# Redesigning a nanobody against Capnocytophaga canis DUF1573 domain-containing protein

The target is the DUF1573 domain-containing protein from Capnocytophaga canis, and the binder is a nanobody.

Target sequence: MSYKYFLIFLFLLISCQEKKTKTGSVKQASRSVEYEVSEGVLEPKRNRIKIQNVKKGERLVQRFILSNTGTEMVRILGNDASCNCTEVLISKKEIQPTDTISVQMIIETSDKEVGNHNVNTVLTTNGKQKFYNLEIDFTVVTND

Starting nanobody, numbered sequentially along the chain: EVQLVESGGGLVQAGGSLRLSCVASGINVGSHDMAWYRQPPGNERDWVATISRDFIIRADSVKGRFTVSRDNAKNTLYLQMNSLEPEDTATYYCWDFKGNIWGQGTLVTVSS

Co-folded model of the target and the binder:
Amino acid sequence: MSYKYFLIFLFLLISCQEKKTKTGSVKQASRSVEYEVSEGVLEPKRNRIKIQNVKKGERLVQRFILSNTGTEMVRILGNDASCNCTEVLISKKEIQPTDTISVQMIIETSDKEVGNHNVNTVLTTNGKQKFYNLEIDFTVVTND
Amino acid sequence: EVQLVESGGGLVQAGGSLRLSCVASGINVGSHDMAWYRQPPGNERDWVATISRDFIIRADSVKGRFTVSRDNAKNTLYLQMNSLEPEDTATYYCWDFKGNIWGQGTLVTVSS
């Protein structure tokens, strides 16, 4: 019986024993997924867009571009828009070093009064900066 | 009006445990992304943990020792701190990013 087969046999026994789950208490199971931190750095090219002369009922489509200028992958964990009028589309949620993403905001203006408005979305990430605020200011005018 | 009130800080010996509470009013902690930060004496405010409806993330320095949770019925965010070290000495703040609202903080002092 060679030493090699003894080590393989011992490894299999240890694998069976490790399933005792003595480590499970830290993972409070109910039940957010836990993510790891990253040293990645998302940098937005801009974090605020201003639009004038929006006609009521117009559907606004605007994009924010963010780049990962760090050395690790960054994950977007979630987003939260300021009003139900806003849909947020994110091109991908895992951003490799040197890569970019787009965050598209689609705003329905049917229920917006004439005048100035602000909408935003907040991104939550695992990178060096945890939260990003992306804002759109727009002015609604009358339709002819 | 949104308010966050932290409590549960105090003096504890190294190796000890504390549970911090953040009671919210004017928001629903179950639907907001919330965070714990801490400010060591004479230092900048450091991120500790984030909790949302769908995820948790903790700083590497507190993994295995700190647990973040919430009780939606009490509208309260918790930070359970175990195996405390002198380096954990700080004023601890809860934070609601969407509203940009901070609590007043609660001081934790860990003695050797």
């Amino acid at each position: 019986m060679s030493y090699k087969y003894f080590l393989i046999f011992l490894f299999l026994l240890i694998s069976c024993q490790e399933k005792k789950t003595k480590t499970g208490s830290v993972k409070q199971a109910s039940r957010s997924v836990e993510y790891e931190v990253s040293e990645g750095v998302l940098e937005p090219k801009r974090n605020r867009i201003k639009i004038q002369n929006v006609k009521k009922g117009e559907r606004l489509v605007q994009r924010f571009i963010l780049s990962n200028t760090g050395t690790e992958m960054v994950r977007i964990l979630g987003n939260d828009a300021s009003c139900n009028c806003t849909e947020v589309l994110i091109s991908k949620k895992e951003i490799q070093p040197t890569d970019t993403i787009s965050v598209q905001m689609i705003i329905e203006t049917s229920d917006k009064e004439v005048g100035n408005h602000n909408v935003n979305t907040v991104l939550t990430t695992n990178g060096k900066q945890k939260f990003y605020n992306l804002e759109i200011d727009f002015t609604v005018v009358t339709n002819d | 009006e949104v308010q966050l009130v932290e409590s549960g800080g105090g003096l504890v010996q190294a190796g000890g445990s504390l549970r911090l509470s953040c009671v919210a009013s004017g928001i629903n902690v179950g639907s907001h992304d919330m965070a714990w930060y801490r400010q060591p004496p004479g230092n900048e405010r450091d991120w500790v943990a984030t909790i949302s409806r769908d995820f948790i993330i903790r700083a590497d320095s507190v993994k295995g020792r700190f647990t973040v949770s919430r009780d939606n019925a009490k509208n309260t965010l918790y930070l359970q701190m175990n195996s405390l070290e002198p380096e954990d000495t700080a004023t601890y703040y809860c934070w609601d990013f969407k509203g940009n609202i901070w609590g007043q903080g609660t001081l934790v002092t860990v003695s050797s």

Every structure and every binding effect described here was computed; none of it was measured.

## CDR2 beside the target's Val33 to Tyr35 stretch

The first mutant combined Asp54Glu, Phe55Tyr and Arg58Tyr, all in CDR2. In the starting design, Asp54 made a backbone-to-backbone hydrogen bond with the target's Val33. Phe55 lay against the target's Tyr35, Leu77 and Thr124, and Arg58 formed a salt bridge with its Glu34. It would seem that the three replacements together left predicted affinity for the target far lower. No trustworthy placement came out for the new residues, so there are no new contacts to read. One possible factor is the loss of the charge pairing at Arg58, but the trio can't be pulled apart. The starting design was kept.

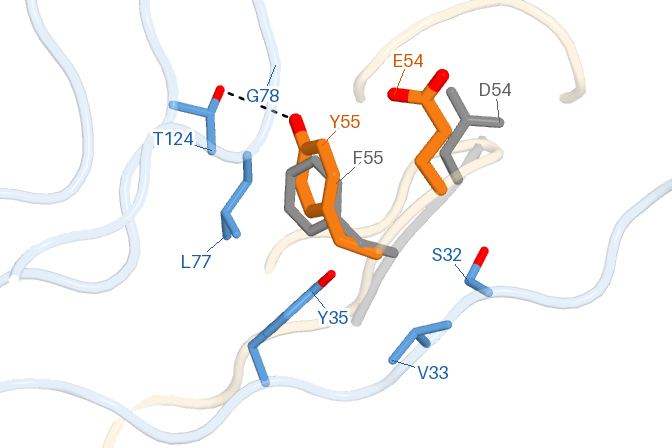
Close-up of Phe55Tyr and Asp54Glu with the target's Ser32, Val33, Tyr35, Leu77, Gly78 and Thr124; the old side chains are gray, the new ones orange and the target's residues blue. Each close-up shows one of several predicted models, with close polar atoms joined by dashes; some don't hold up in repeat predictions, and the text doesn't count them.

The next mutant carried Arg53Gly and Phe55Tyr in CDR2 plus Phe97Ile in CDR3. Arg53 used its backbone to hydrogen-bond to the target's Ser32, Phe55 had the contacts given above, and Phe97 packed against the target's Val122 and Phe131. Predicted effect on affinity of Arg53Gly, Phe55Tyr and Phe97Ile: beneficial. Gly53 had no lasting contact with the target. Tyr55 packed on Val33, Tyr35 and Leu77, while Ile97 kept both of Phe97's partners. Nearby, the binder's Ser52 now touched Leu77 and hydrogen-bonded to its backbone. Tyr55 probably suited this spot by staying aromatic while adding a polar group, though credit can't be divided among the three. All three replacements were carried forward.

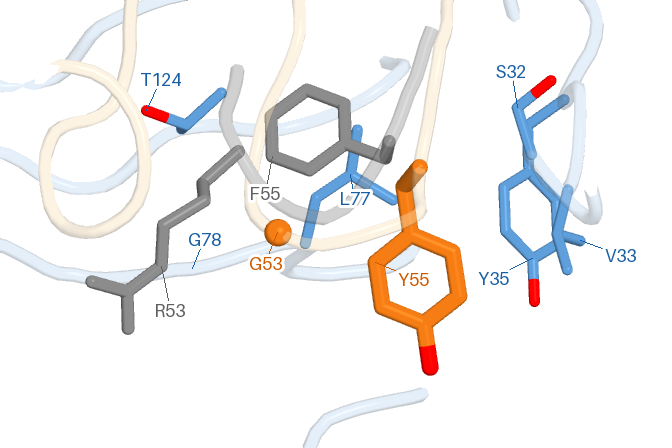
Close-up of Phe55Tyr and Arg53Gly with the target's Ser32, Val33, Tyr35, Leu77, Gly78 and Thr124.

On that background came Tyr55Asp, Arg58Ser and Lys98Ile. Tyr55 was packed on the target's Val33, Tyr35 and Leu77, and Arg58 was salt-bridged to Glu34. Lys98, in CDR3, lay against Asp80, with its side chain hydrogen-bonded to the backbone of Ala81. If these three are applied to the binder, predicted binding will go down sharply. The model gave no reliable position for any of them. A likely contributor is that Asp55 put a small, charged group where a large aromatic one had met mostly hydrophobic neighbors. The best design so far stayed put.

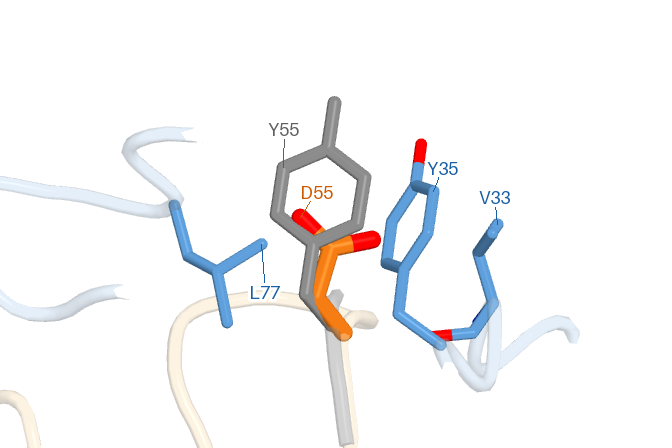
Close-up of Tyr55Asp, laid onto the earlier design's pose, with the target's Val33, Tyr35 and Leu77.

Another mutant joined Ser31Gly in CDR1 to Asp54Arg and Ile56Leu in CDR2. Ser31 only grazed the target's Asp80. Asp54 had its backbone bond with Val33, and Ile56 packed on Ser32 while its backbone paired with Val33 and Tyr35. Following Ser31Gly, Asp54Arg and Ile56Leu, the modelled complex showed roughly unchanged binding. The binder shifted somewhat on the target, but the backbone bonds at 54 and 56 survived. Arg54 also packed on Val33, Leu56 lost its contact with Ser32, and Gly31 still just grazed Asp80. The surviving backbone bonds may be why so little changed. None of the three was kept.

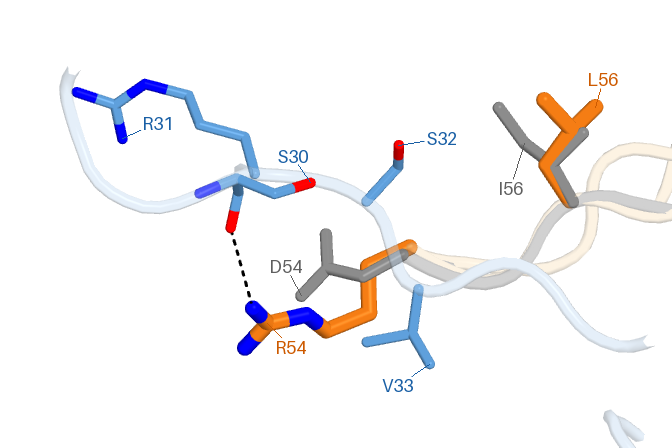
Close-up of Ile56Leu and Asp54Arg with the target's Ser30, Arg31, Ser32 and Val33.

## CDR3 and the hydrophobic patch

Next was a single replacement in CDR3, Ile97Leu. Ile97 was packed on the target's Val122 and Phe131. The predicted outcome for Ile97Leu, with the best design so far as the point of comparison, was a loss, and a large one. No dependable pose was found for Leu97, so the contacts don't explain it. Since Leu and Ile match in size and greasiness, the difference in side-chain shape is the likeliest suspect. Ile97 stayed.

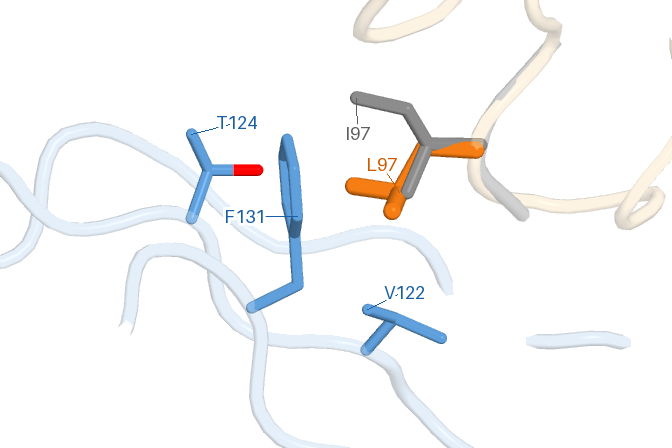
Close-up of Ile97Leu with the target's Val122, Thr124 and Phe131.

Then came Asp54Ser and Ile57Gln in CDR2 with Trp95His in CDR3. Asp54 held its backbone bond with the target's Val33, Ile57 packed on Val37, Leu77 and Asn126, and Trp95 packed on Phe131. Here's the takeaway for Asp54Ser, Ile57Gln and Trp95His: binding was predicted to deteriorate. The binder settled into a different pose. Ser54 had no stable contact, and Gln57 moved to Gln129 and Phe131, with its side chain hydrogen-bonded to the backbone of Phe131. His95 hydrogen-bonded to Asp80. Swapping two large hydrophobic side chains for more polar ones probably weakened the grip on this greasy surface, though the share of each is unknown. The best design so far was unchanged.

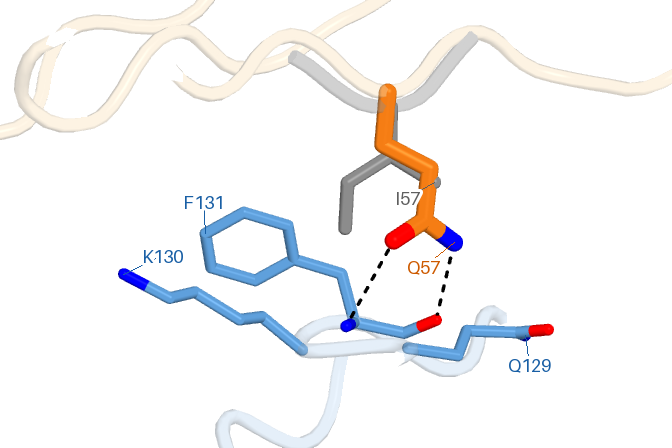
Close-up of Ile57Gln, with the old binder laid onto the new pose, and the target's Gln129, Lys130 and Phe131.

Back in CDR2, Tyr55Leu was tried alone. Tyr55 sat against the target's Val33, Tyr35 and Leu77. It would seem that Tyr55Leu left predicted affinity lower. Leu55 packed on the same three residues, so the list of contacts doesn't account for the drop. The likely cost was the aromatic ring and its polar group, neither of which Leu can supply. Tyr55 was retained.

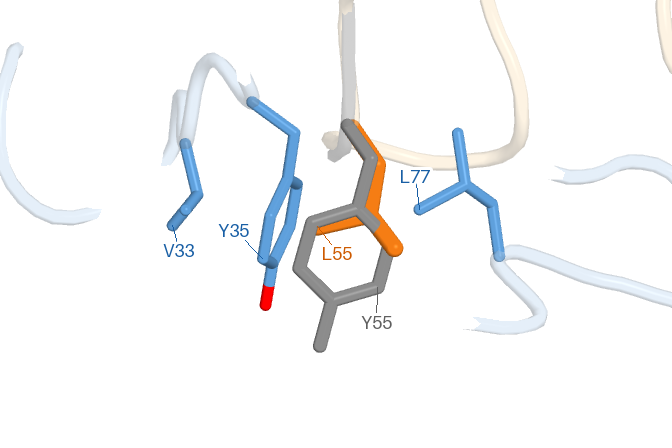
Close-up of Tyr55Leu with the target's Val33, Tyr35 and Leu77.

## CDR1 and the target's Asp80

Attention now moves to CDR1, with Asp33Glu on its own. Asp33 packed on the target's Asp80 and hydrogen-bonded to it through its backbone, even though the two acids put like charges close together. It also hydrogen-bonded to Thr124. Predicted effect on affinity, Asp33Glu: detrimental. Glu33 kept both hydrogen bonds and packed on Gly78 as well as Asp80, but the binder's Ser52 lost its packing on Leu77. Glu is longer and just as negative, so it probably did nothing to ease the repulsion from Asp80. Asp33 stayed for the time being.

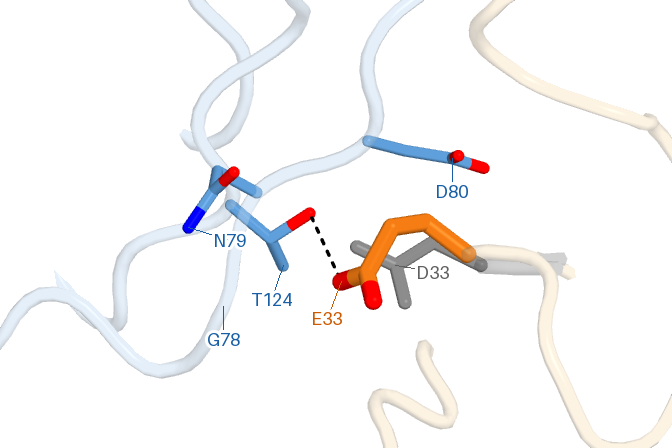
Close-up of Asp33Glu with the target's Gly78, Asn79, Asp80 and Thr124.

The following mutant held His32Asn and Ala35Leu in CDR1, plus Ile97Leu again. His32 made slight contact with the target's Asp80, Ala35 did the same with Phe131, and Ile97 packed on Val122 and Phe131. If His32Asn, Ala35Leu and Ile97Leu are applied together, predicted binding will go down by a wide margin. None of the new residues could be placed with confidence. Ile97Leu had already produced a large predicted loss by itself, so it may account for this one; the other two can't be judged from here. Nothing was carried forward.

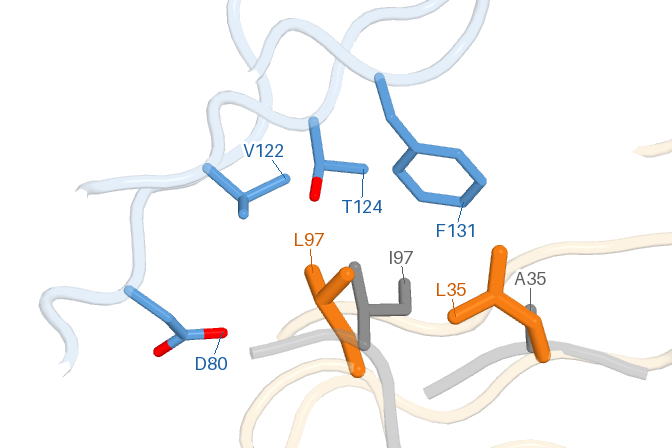
Close-up of Ile97Leu and Ala35Leu with the target's Asp80, Val122, Thr124 and Phe131.

Asp33Lys was then combined with Ile57Trp and Trp95Thr. Asp33 had the Asp80 and Thr124 contacts already described, Ile57 packed on the target's Val37, Leu77 and Asn126, and Trp95 packed on Phe131. Following Asp33Lys, Ile57Trp and Trp95Thr, the binder–target complex showed badly impaired binding in the prediction. The new side chains had no dependable placement. Trading Trp95 for a small, polar Thr plausibly gave up much of the hydrophobic contact with Phe131. Because the three came together, this says little about Lys33 itself. The best design so far remained.

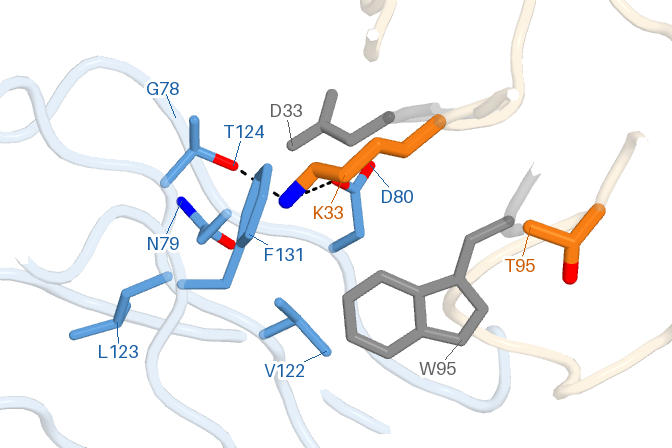
Close-up of Asp33Lys and Trp95Thr with the target's Gly78, Asn79, Asp80, Val122, Leu123, Thr124 and Phe131.

Position 33 came up once more, alone, as Asp33Asn. The old Asp33 contacts were the same: Asp80, with its like charge, and Thr124. The predicted outcome for Asp33Asn, against the best design so far, was a gain, and a large one. Asn33 packed on Asp80 and hydrogen-bonded to it, and the binder's Ile97 now reached Asp80 too. Some contacts disappeared, namely Thr50 with Phe131 and Ser52 with Leu77. Asn is nearly the same size as Asp but uncharged, so relief of the repulsion is the probable reason. Asn33 was carried forward.

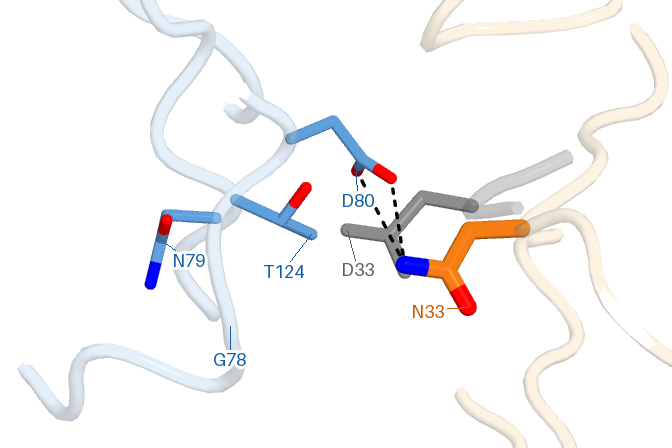
Close-up of Asp33Asn with the target's Gly78, Asn79, Asp80 and Thr124.

## The center of CDR2 and its neighbors

On the updated design, Met34Leu in CDR1 was paired with Ser52Val and Arg58Tyr in CDR2. Met34 had no lasting contact with the target, Ser52 merely grazed its Ser32, and Arg58 was salt-bridged to Glu34. Here's the takeaway for Met34Leu, Ser52Val and Arg58Tyr: predicted binding held about steady. Val52 packed on Leu77 and Thr124, and Tyr58 packed on Glu34 in place of the salt bridge. Leu34 still touched nothing lasting. Thr50 regained Phe131, and Tyr55 regained Val33. New hydrophobic contact may have offset the lost charge pairing. The trio was not kept.

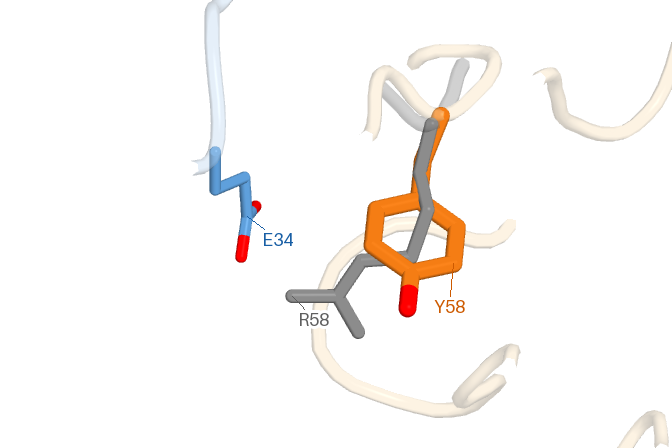
Close-up of Arg58Tyr with the target's Glu34.

A related mutant had Met34Leu and Ser52Val again, this time with Asp54Glu and with Arg58 left in place. Met34 and Ser52 started from the same weak positions, and Asp54 had its backbone bond with the target's Val33. It would seem that Met34Leu, Ser52Val and Asp54Glu left predicted affinity higher. Val52 again packed on Leu77 and Thr124, Glu54 kept the backbone bond, and Leu34 stayed out of contact. Thr50 and Tyr55 made the same gains as before, while Ile57 lost Tyr35. The hydrophobic Val52 probably helped, but its partners can't be ruled out. All three were carried forward.

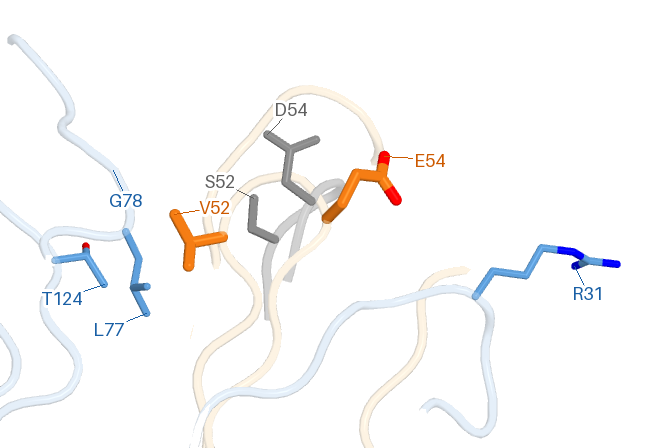
Close-up of Asp54Glu and Ser52Val with the target's Arg31, Leu77, Gly78 and Thr124.

Val52Lys, Ile56Trp and Ile97Trp came next. Val52 packed on the target's Leu77 and Thr124. Ile56 packed on Ser32 and bonded through its backbone to Val33 and Tyr35, and Ile97 packed on Asp80, Val122 and Phe131. Predicted effect on affinity of Val52Lys, Ile56Trp and Ile97Trp: strongly detrimental. No reliable pose emerged. Much bulkier side chains at 56 and 97, and a charge at 52, probably fitted poorly, in proportions nobody can assign. The best design so far stood.

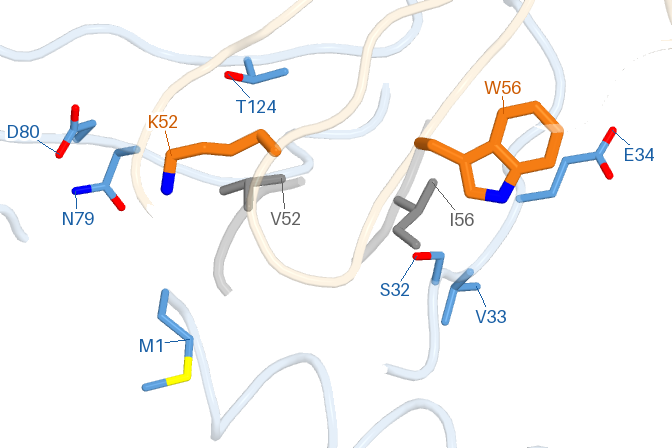
Close-up of Ile56Trp and Val52Lys with the target's Met1, Ser32, Val33, Glu34, Asn79, Asp80 and Thr124.

Ile56Thr was made alone, starting from the same Ile56 contacts. If Ile56Thr is applied to the binder, predicted binding will stay about flat. Thr56 kept the packing on Ser32 and the backbone bonds with Val33 and Tyr35, and added a hydrogen bond to Glu34. With the old contacts intact, the extra polar one seemingly added little. Ile56 was retained.

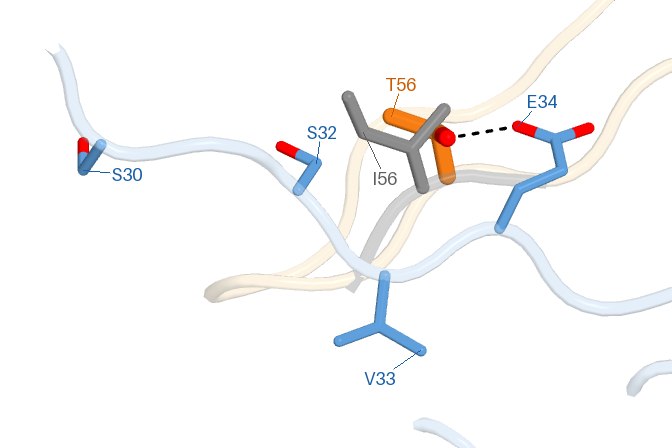
Close-up of Ile56Thr with the target's Ser30, Ser32, Val33 and Glu34.

## The assembled interface

The overall best was therefore the design with Asn33, Leu34, Val52, Glu54 and Tyr55, plus Gly53 and Ile97. It was predicted to bind far better than the starting nanobody.

Final nanobody: EVQLVESGGGLVQAGGSLRLSCVASGINVGSHNLAWYRQPPGNERDWVATIVGEYIIRADSVKGRFTVSRDNAKNTLYLQMNSLEPEDTATYYCWDIKGNIWGQGTLVTVSS

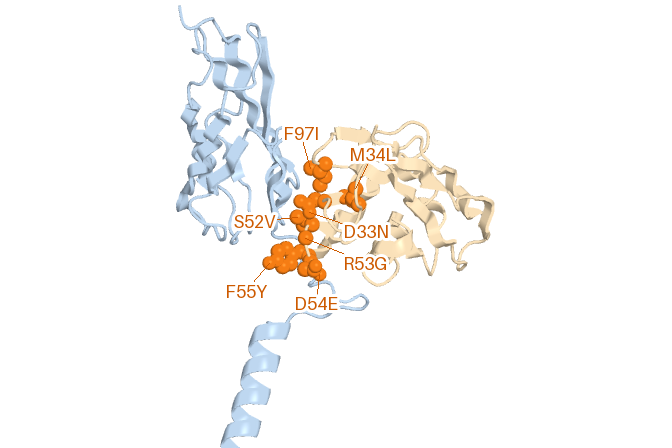
The whole final complex, with the target pale blue, the binder pale orange and the side chains that differ from the start shown as orange spheres.

## What this target wants from a binder

The predictions favor a neutral, compact, polar residue at binder position 33, facing the target's Asp80. Asn did far better than Asp, and Glu did worse; Lys was only seen in a losing trio. At 55 they favor Tyr, against Val33, Tyr35 and Leu77, since Leu lost ground despite touching the same residues. At 97 they favor Ile, against Val122 and Phe131, and Leu is the clearest thing to avoid.

Other lessons are softer. A small hydrophobic residue at 52 looks useful beside Leu77 and Thr124. Trp95 and Ile57 are best left hydrophobic and unchanged, as every mutant that altered them was predicted to lose. Position 56 tolerated Thr, and Leu in company, probably because its backbone does much of the work. Arg58 pairs with Glu34, yet Tyr there was accepted in one combination, so that salt bridge may not be essential.